A nanobody against an Spx/MgsR family regulatory protein

The starting design was a nanobody of 122 residues, modelled on the largely helical surface of an Spx/MgsR family RNA polymerase-binding regulatory protein from a Chloroflexota bacterium. All structures and binding effects described here came from prediction, and none from laboratory measurement.

Target sequence: MTTQPHFYTWRSCSTCRNAQKSLDELGIQVEERDFFANPLSREELSDLIDAVGIENLFSWRSPSAKPYRDHRDTITDDELIEAMLDEPRLIRRPIVISPGSDPIVGFNADAYADLGK

Starting nanobody: QVQLQESGGGLVQAGDSLRLSCTTSGSIDSIYRIGWFRQAPGEEREFGASIIRIGITNYADSVKGRFTISRDNAKNTVYLQMNSLKAEDTAVYYCAARLYGSYYPPGYYDYWGQGTQVTVSS

Structure prediction before any mutation:
Amino acid sequence: MTTQPHFYTWRSCSTCRNAQKSLDELGIQVEERDFFANPLSREELSDLIDAVGIENLFSWRSPSAKPYRDHRDTITDDELIEAMLDEPRLIRRPIVISPGSDPIVGFNADAYADLGK
Amino acid sequence: QVQLQESGGGLVQAGDSLRLSCTTSGSIDSIYRIGWFRQAPGEEREFGASIIRIGITNYADSVKGRFTISRDNAKNTVYLQMNSLKAEDTAVYYCAARLYGSYYPPGYYDYWGQGTQVTVSS
């Protein structure tokens, strides 16, 4: 309705910059949140997990995830949550949160085009 | 509640080894991470090493390669094996526990032991 989408980002992330460019080209104004400068609260992370699923949110391919990959079959959600709070590099980015829409994790131009519909 | 008790401190010579133990009791299933910290006189407490339930470890650069953290779940004990000790390793060593769901910011621990003195003579 009237609330701007929130764009969770990191200034050093090339995918985040590409996503910002795509949103700009679509005329979609966002409220940026650099969650490396201002970490996600436990409550915010919990809300994202509820909406998207922890398996989709955890950045398994990042270099920071290397020690975790061998434990993927046995690690618990609680351990993944604590890991993401300790190290923001373990959280996939960018993330777009818009009222009335599911969160969008990663760059997805088609999903961006559907925001607000 | 979690209770933590350090043991194994003492006086040793440079180059010696020493193993510290941290025994946990109380609500041990709530513990996500155990860390070892140390504090020399007049200094701030500094991180040494940590281990989480699944065995992933982390070390400060100053102790990498010399210290090894490990855990024995059957004994509810976390060990700090300290090899090639140096005079600058002299400190009170504390173990600490961070719980799942902690209200404290990352890097903070919820419970602390009373500490055990390690003194390394030249």

Numbering runs sequentially along each chain, without an antibody scheme. The nanobody's three binding loops gathered around an acidic stretch of the target, from Asp78 to Asp86. CDR1 supplied Tyr32 and Arg33, CDR2 supplied Arg53, Ile54 and Ile56, and CDR3 reached across to the target's Arg42. Each variant was built on the running best and compared with it.

The first swap was Tyr108Glu in CDR3, where the tyrosine had no steady contact with the target. Binding was predicted to get better, and the variant became the running best. The glutamate made no steady contact either, so the contacts did not explain the gain.

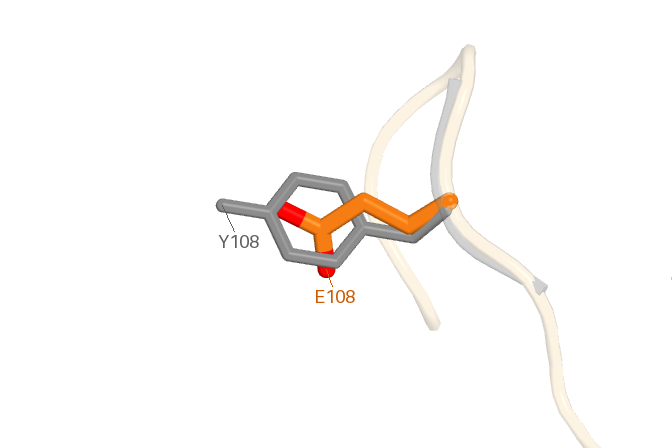
Tyr108Glu, with the old side chain gray and the new one orange; target residues, blue in these close-ups, are too distant to be drawn here. Throughout, dashed lines are the polar contacts of just the one model drawn; a bond that most other predictions lack is treated as absent in the text.

Leu99Gly removed a CDR3 side chain that only grazed the target's Glu82. This variant was a weaker predicted binder and was dropped. The glycine still grazed Glu82, and the nanobody's Arg98 gained a salt bridge to it. The leucine may have helped hold the loop in shape, which flexible glycine would do less well.

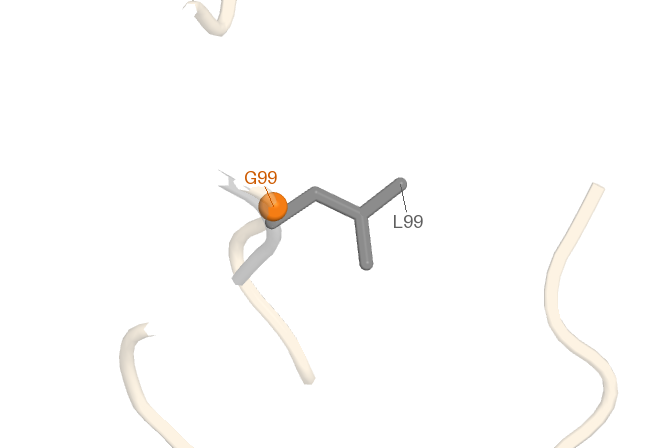
Leu99Gly, with no target residue near enough to be drawn.

Arg53Tyr replaced a CDR2 arginine that lay against the target's Glu79 and formed a salt bridge with it. Once the swap was made, the predicted interaction was severely undermined. The variant could not be placed reliably on the target, probably because a neutral ring could not replace the charge pairing.

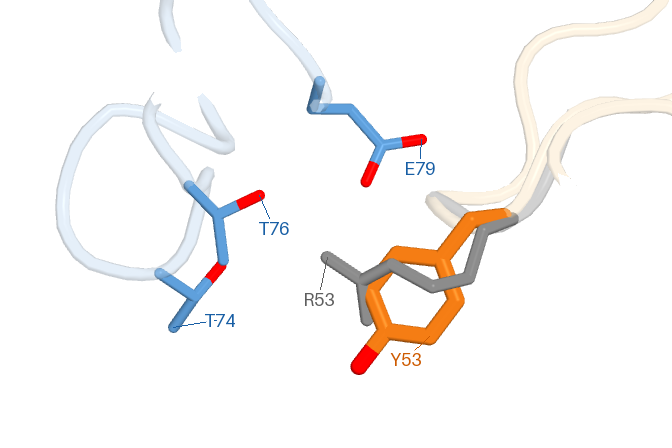
Arg53Tyr, laid onto the earlier pose, with the target's Thr74, Thr76 and Glu79.

Arg53Gln and Ser102Asp came together, altering the partner of Glu79 and a CDR3 serine joined to the target's Arg42 by a backbone hydrogen bond. Predicted binding got far worse, and no convincing pose emerged. The lost positive charge and the added negative one could each have hurt on this acidic surface, but their effects could not be separated.

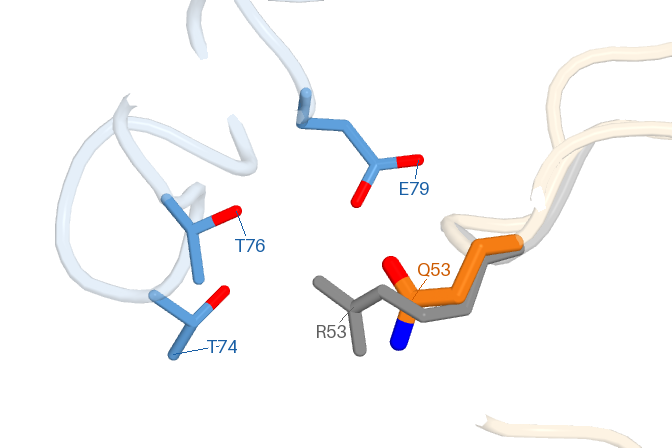
Arg53Gln, laid onto the earlier pose, with the target's Thr74, Thr76 and Glu79.

Tyr100Ile exchanged a CDR3 ring that rested on the target's Asp78, Glu79 and Glu82 and hydrogen-bonded to Glu79. The variant was about equally effective as a predicted binder and was not adopted. Isoleucine touched only Asp78. Elsewhere, Arg98 gained a salt bridge to Glu82, while Tyr32 lost a hydrogen bond to Asp86. Despite its reach, the ring seemed dispensable.

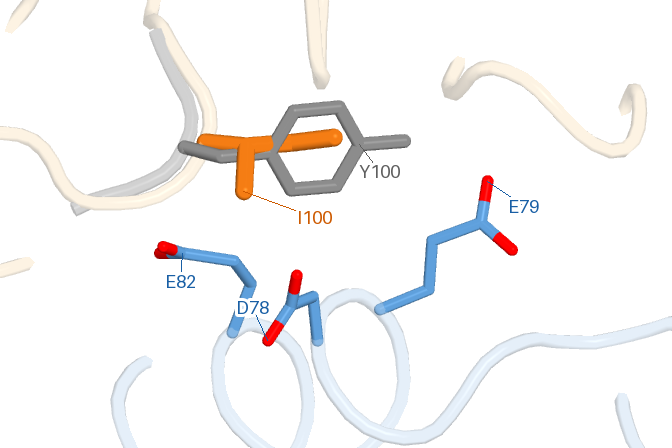
Tyr100Ile, with the target's Asp78, Glu79 and Glu82.

Tyr32Leu changed the CDR1 tyrosine, which in the running best lay against the target's Glu79 and Glu82 and hydrogen-bonded to Asp86. With this swap, the modelled interaction was badly weakened, and the nanobody's position became uncertain. Leucine offered neither a broad, flat ring nor a hydroxyl, and probably suited this polar surface poorly.

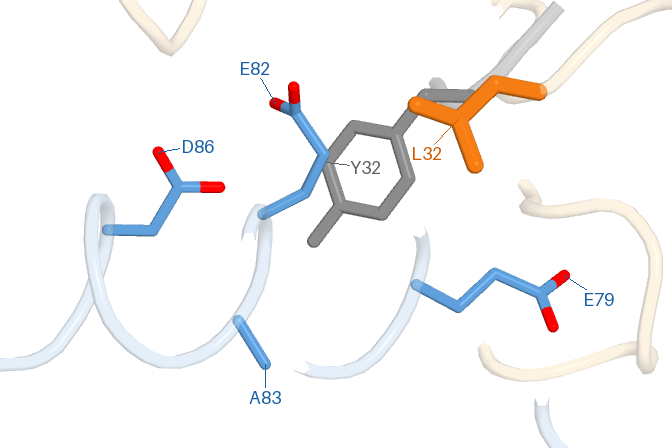
Tyr32Leu, with the target's Glu79, Glu82, Ala83 and Asp86.

Gly101Leu added a side chain where the CDR3 backbone hydrogen-bonded to the target's Glu82. Binding was expected to get much worse, and no dependable complex was found. Glycine lets a backbone approach closely and turn sharply, and leucine may have prevented either.

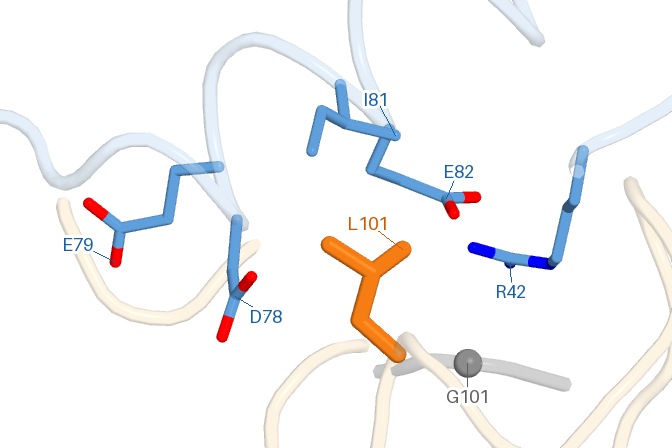
Gly101Leu, with the target's Arg42, Asp78, Glu79, Ile81 and Glu82.

Ser102Asn, made alone, modestly enlarged the residue that held the backbone hydrogen bond to the target's Arg42. The variant was a far weaker predicted binder, with no trustworthy pose. Asparagine is polar like serine, so size or backbone preference was the likelier problem.

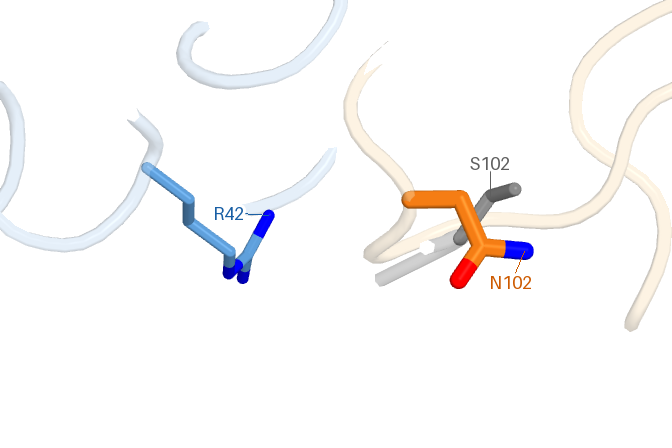
Ser102Asn, with the target's Arg42.

Ser102Tyr put an aromatic ring at the same contact with Arg42. Once it was in place, the predicted interaction was greatly undermined, and the placement was again unreliable. Tyrosine retained a hydroxyl but carried it much farther out, consistent with a site that had room only for something small.

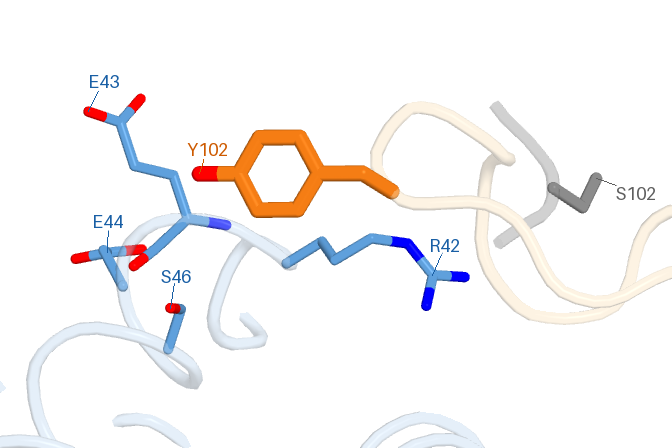
Ser102Tyr, laid onto the earlier pose, with the target's Arg42, Glu43, Glu44 and Ser46.

Tyr32His offered a smaller, polar ring in place of the tyrosine that spanned the target's Glu79, Glu82 and Asp86. Predicted binding got far worse, leaving no well-defined pose. Taken with the leucine variant, this suggested that tyrosine's size and reach mattered, and that a ring alone was insufficient.

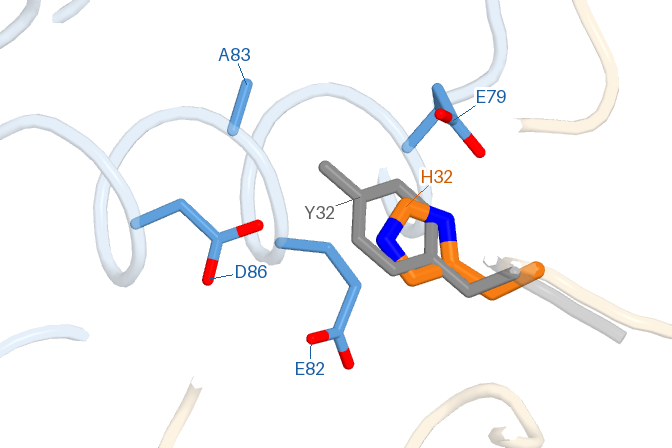
Tyr32His, with the target's Glu79, Glu82, Ala83 and Asp86.

Arg33Gly and Arg53Thr together replaced the arginines that formed salt bridges with the target's Asp86 and Glu79, respectively. The variant was a much weaker binder in the prediction and could not be docked with confidence. Losing two charge pairs was a plausible cause, though the share of each was unknown.

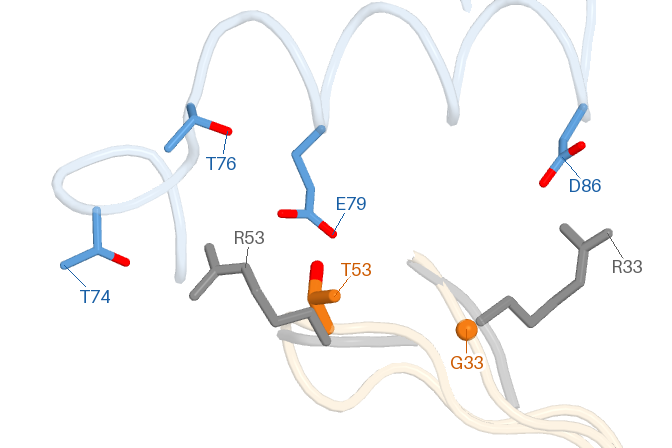
Arg33Gly and Arg53Thr, laid onto the earlier pose, with the target's Thr74, Thr76, Glu79 and Asp86.

Arg33Lys exchanged one basic residue for another at the salt bridge with the target's Asp86. With this swap, the predicted interaction was strengthened, and the variant, still carrying Glu108, became the running best. Lysine kept the salt bridge. Its smaller charged tip may have fitted more easily, but the contacts showed no difference.

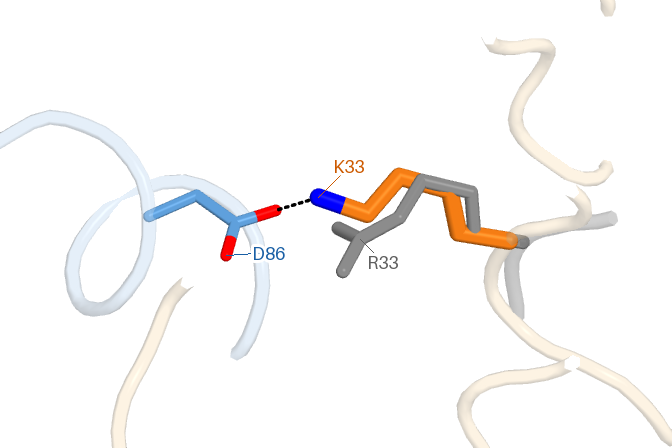
Arg33Lys, with the target's Asp86.

Gly101Trp placed the largest side chain at the backbone contact with the target's Glu82. Modelled binding got far worse, and no credible pose remained. As with leucine, the likely cause was crowding or distortion where the loop ran close to the target's helix.

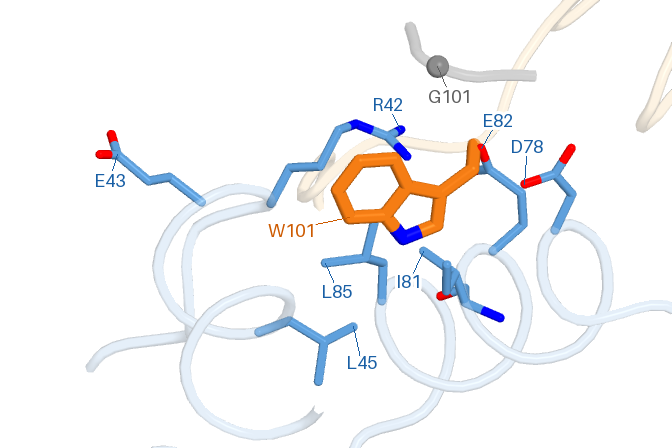
Gly101Trp, laid onto the earlier pose, with target residues including Arg42, Ile81, Glu82 and Leu85.

Pro106Glu replaced a CDR3 proline that rested on the target's Leu85. The variant was predicted to be a weaker binder and was set aside. The glutamate lay against the target's Pro39 instead. The swap probably cost a nonpolar contact and some loop rigidity, while bringing a negative charge near Asp86.

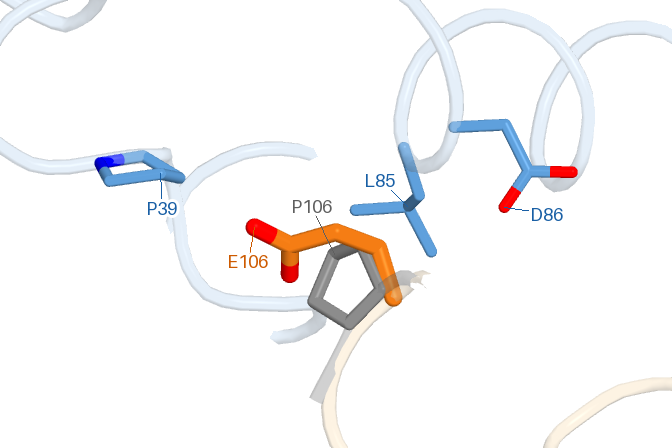
Pro106Glu, with the target's Pro39, Leu85 and Asp86.

Arg53Glu and Arg98Tyr reversed the charge facing the target's Glu79 and removed a CDR3 arginine that sat near the like-charged Arg42 of the target. Once both were made, the predicted interaction was severely undermined, with no secure placement. Repulsion from Glu79 would fit the other results at position 53, but the effect of Arg98Tyr alone remained unknown.

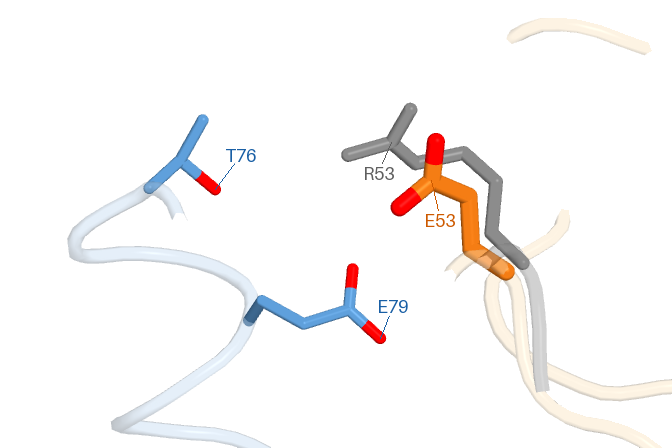
Arg53Glu, laid onto the earlier pose, with the target's Thr76 and Glu79.

Ile54Leu and Tyr100Arg were also paired. The CDR2 isoleucine had touched the target's Tyr68, His71, Ile75 and Glu79, and the tyrosine had covered Asp78, Glu79 and Glu82, with a hydrogen bond to Glu79. Predicted binding got better, and both swaps entered the running best. Leu54 kept His71 and Ile75, while Arg100 only brushed Asp78 and Glu82. Elsewhere, Arg98 lost its closeness to Arg42 and formed a salt bridge with Asp86, Pro106 gained contact with Pro39, and Tyr32 lost its Glu79 contact and its hydrogen bond to Asp86. This better arrangement of charges may explain the gain, which could not be credited to either swap alone.

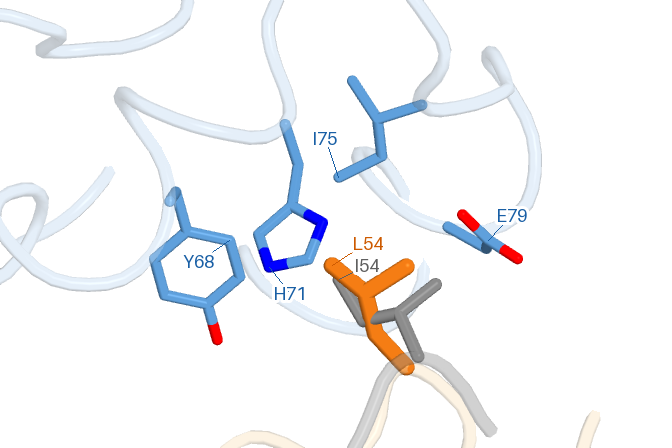
Ile54Leu, with the target's Tyr68, His71, Ile75 and Glu79.

Ser102Tyr was then tried on this new background, where the serine still held its backbone hydrogen bond to the target's Arg42. The variant was a far weaker predicted binder and was discarded. The tyrosine made no steady contact with the target, again suggesting that a larger residue disturbed this part of the loop.

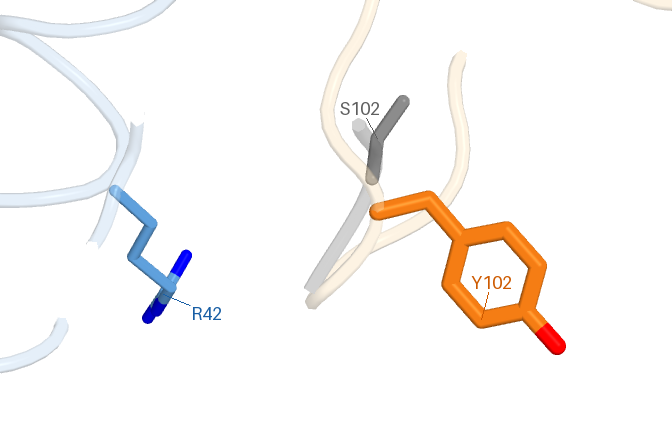
Ser102Tyr, with the target's Arg42.

The best design overall carried Arg33Lys, Ile54Leu, Tyr100Arg and Tyr108Glu. It was predicted to bind far better than the start, with a confidently modelled interface.

Final nanobody: QVQLQESGGGLVQAGDSLRLSCTTSGSIDSIYKIGWFRQAPGEEREFGASIIRLGITNYADSVKGRFTISRDNAKNTVYLQMNSLKAEDTAVYYCAARLRGSYYPPGEYDYWGQGTQVTVSS

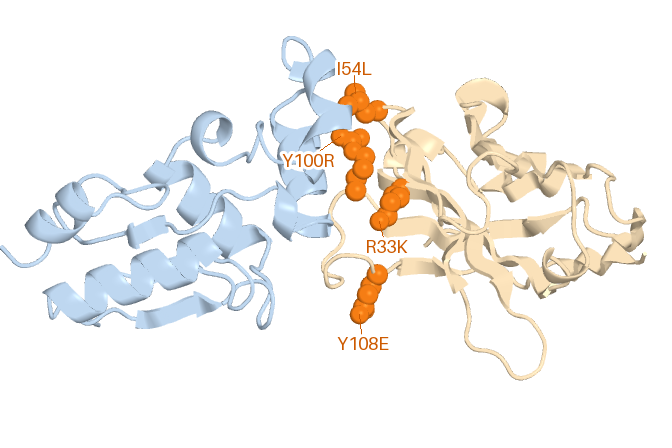
The whole final complex, with the target pale blue, the nanobody pale orange and the side chains that differ from the start as orange spheres.

The predictions favored a binder that met the target's acidic helix with positive charge. The target's Asp86 was the hub, forming salt bridges with Lys33 and Arg98 and hydrogen bonds with the backbone of Gly107. Tyr32 lay across Glu82 and Asp86, and neither leucine nor histidine could stand in for it. Arginine was also favored at position 53: its bridge to Glu79 was not among the final model's main contacts, yet every variant that replaced it fared far worse.

Nonpolar side chains suited the flanks, with Ile52, Leu54 and Ile56 on the target's patch of Pro67, Tyr68, His71 and Ile75, and Pro106 against Pro39 and Pro88. Position 100 was more forgiving. Above all, the predictions favored keeping Gly101 and Ser102 small for their backbone hydrogen bonds to Glu82 and Arg42. They weighed against added bulk there, glycine at 99, glutamate at 106, and stripping positive charge from the face that met the acidic helix.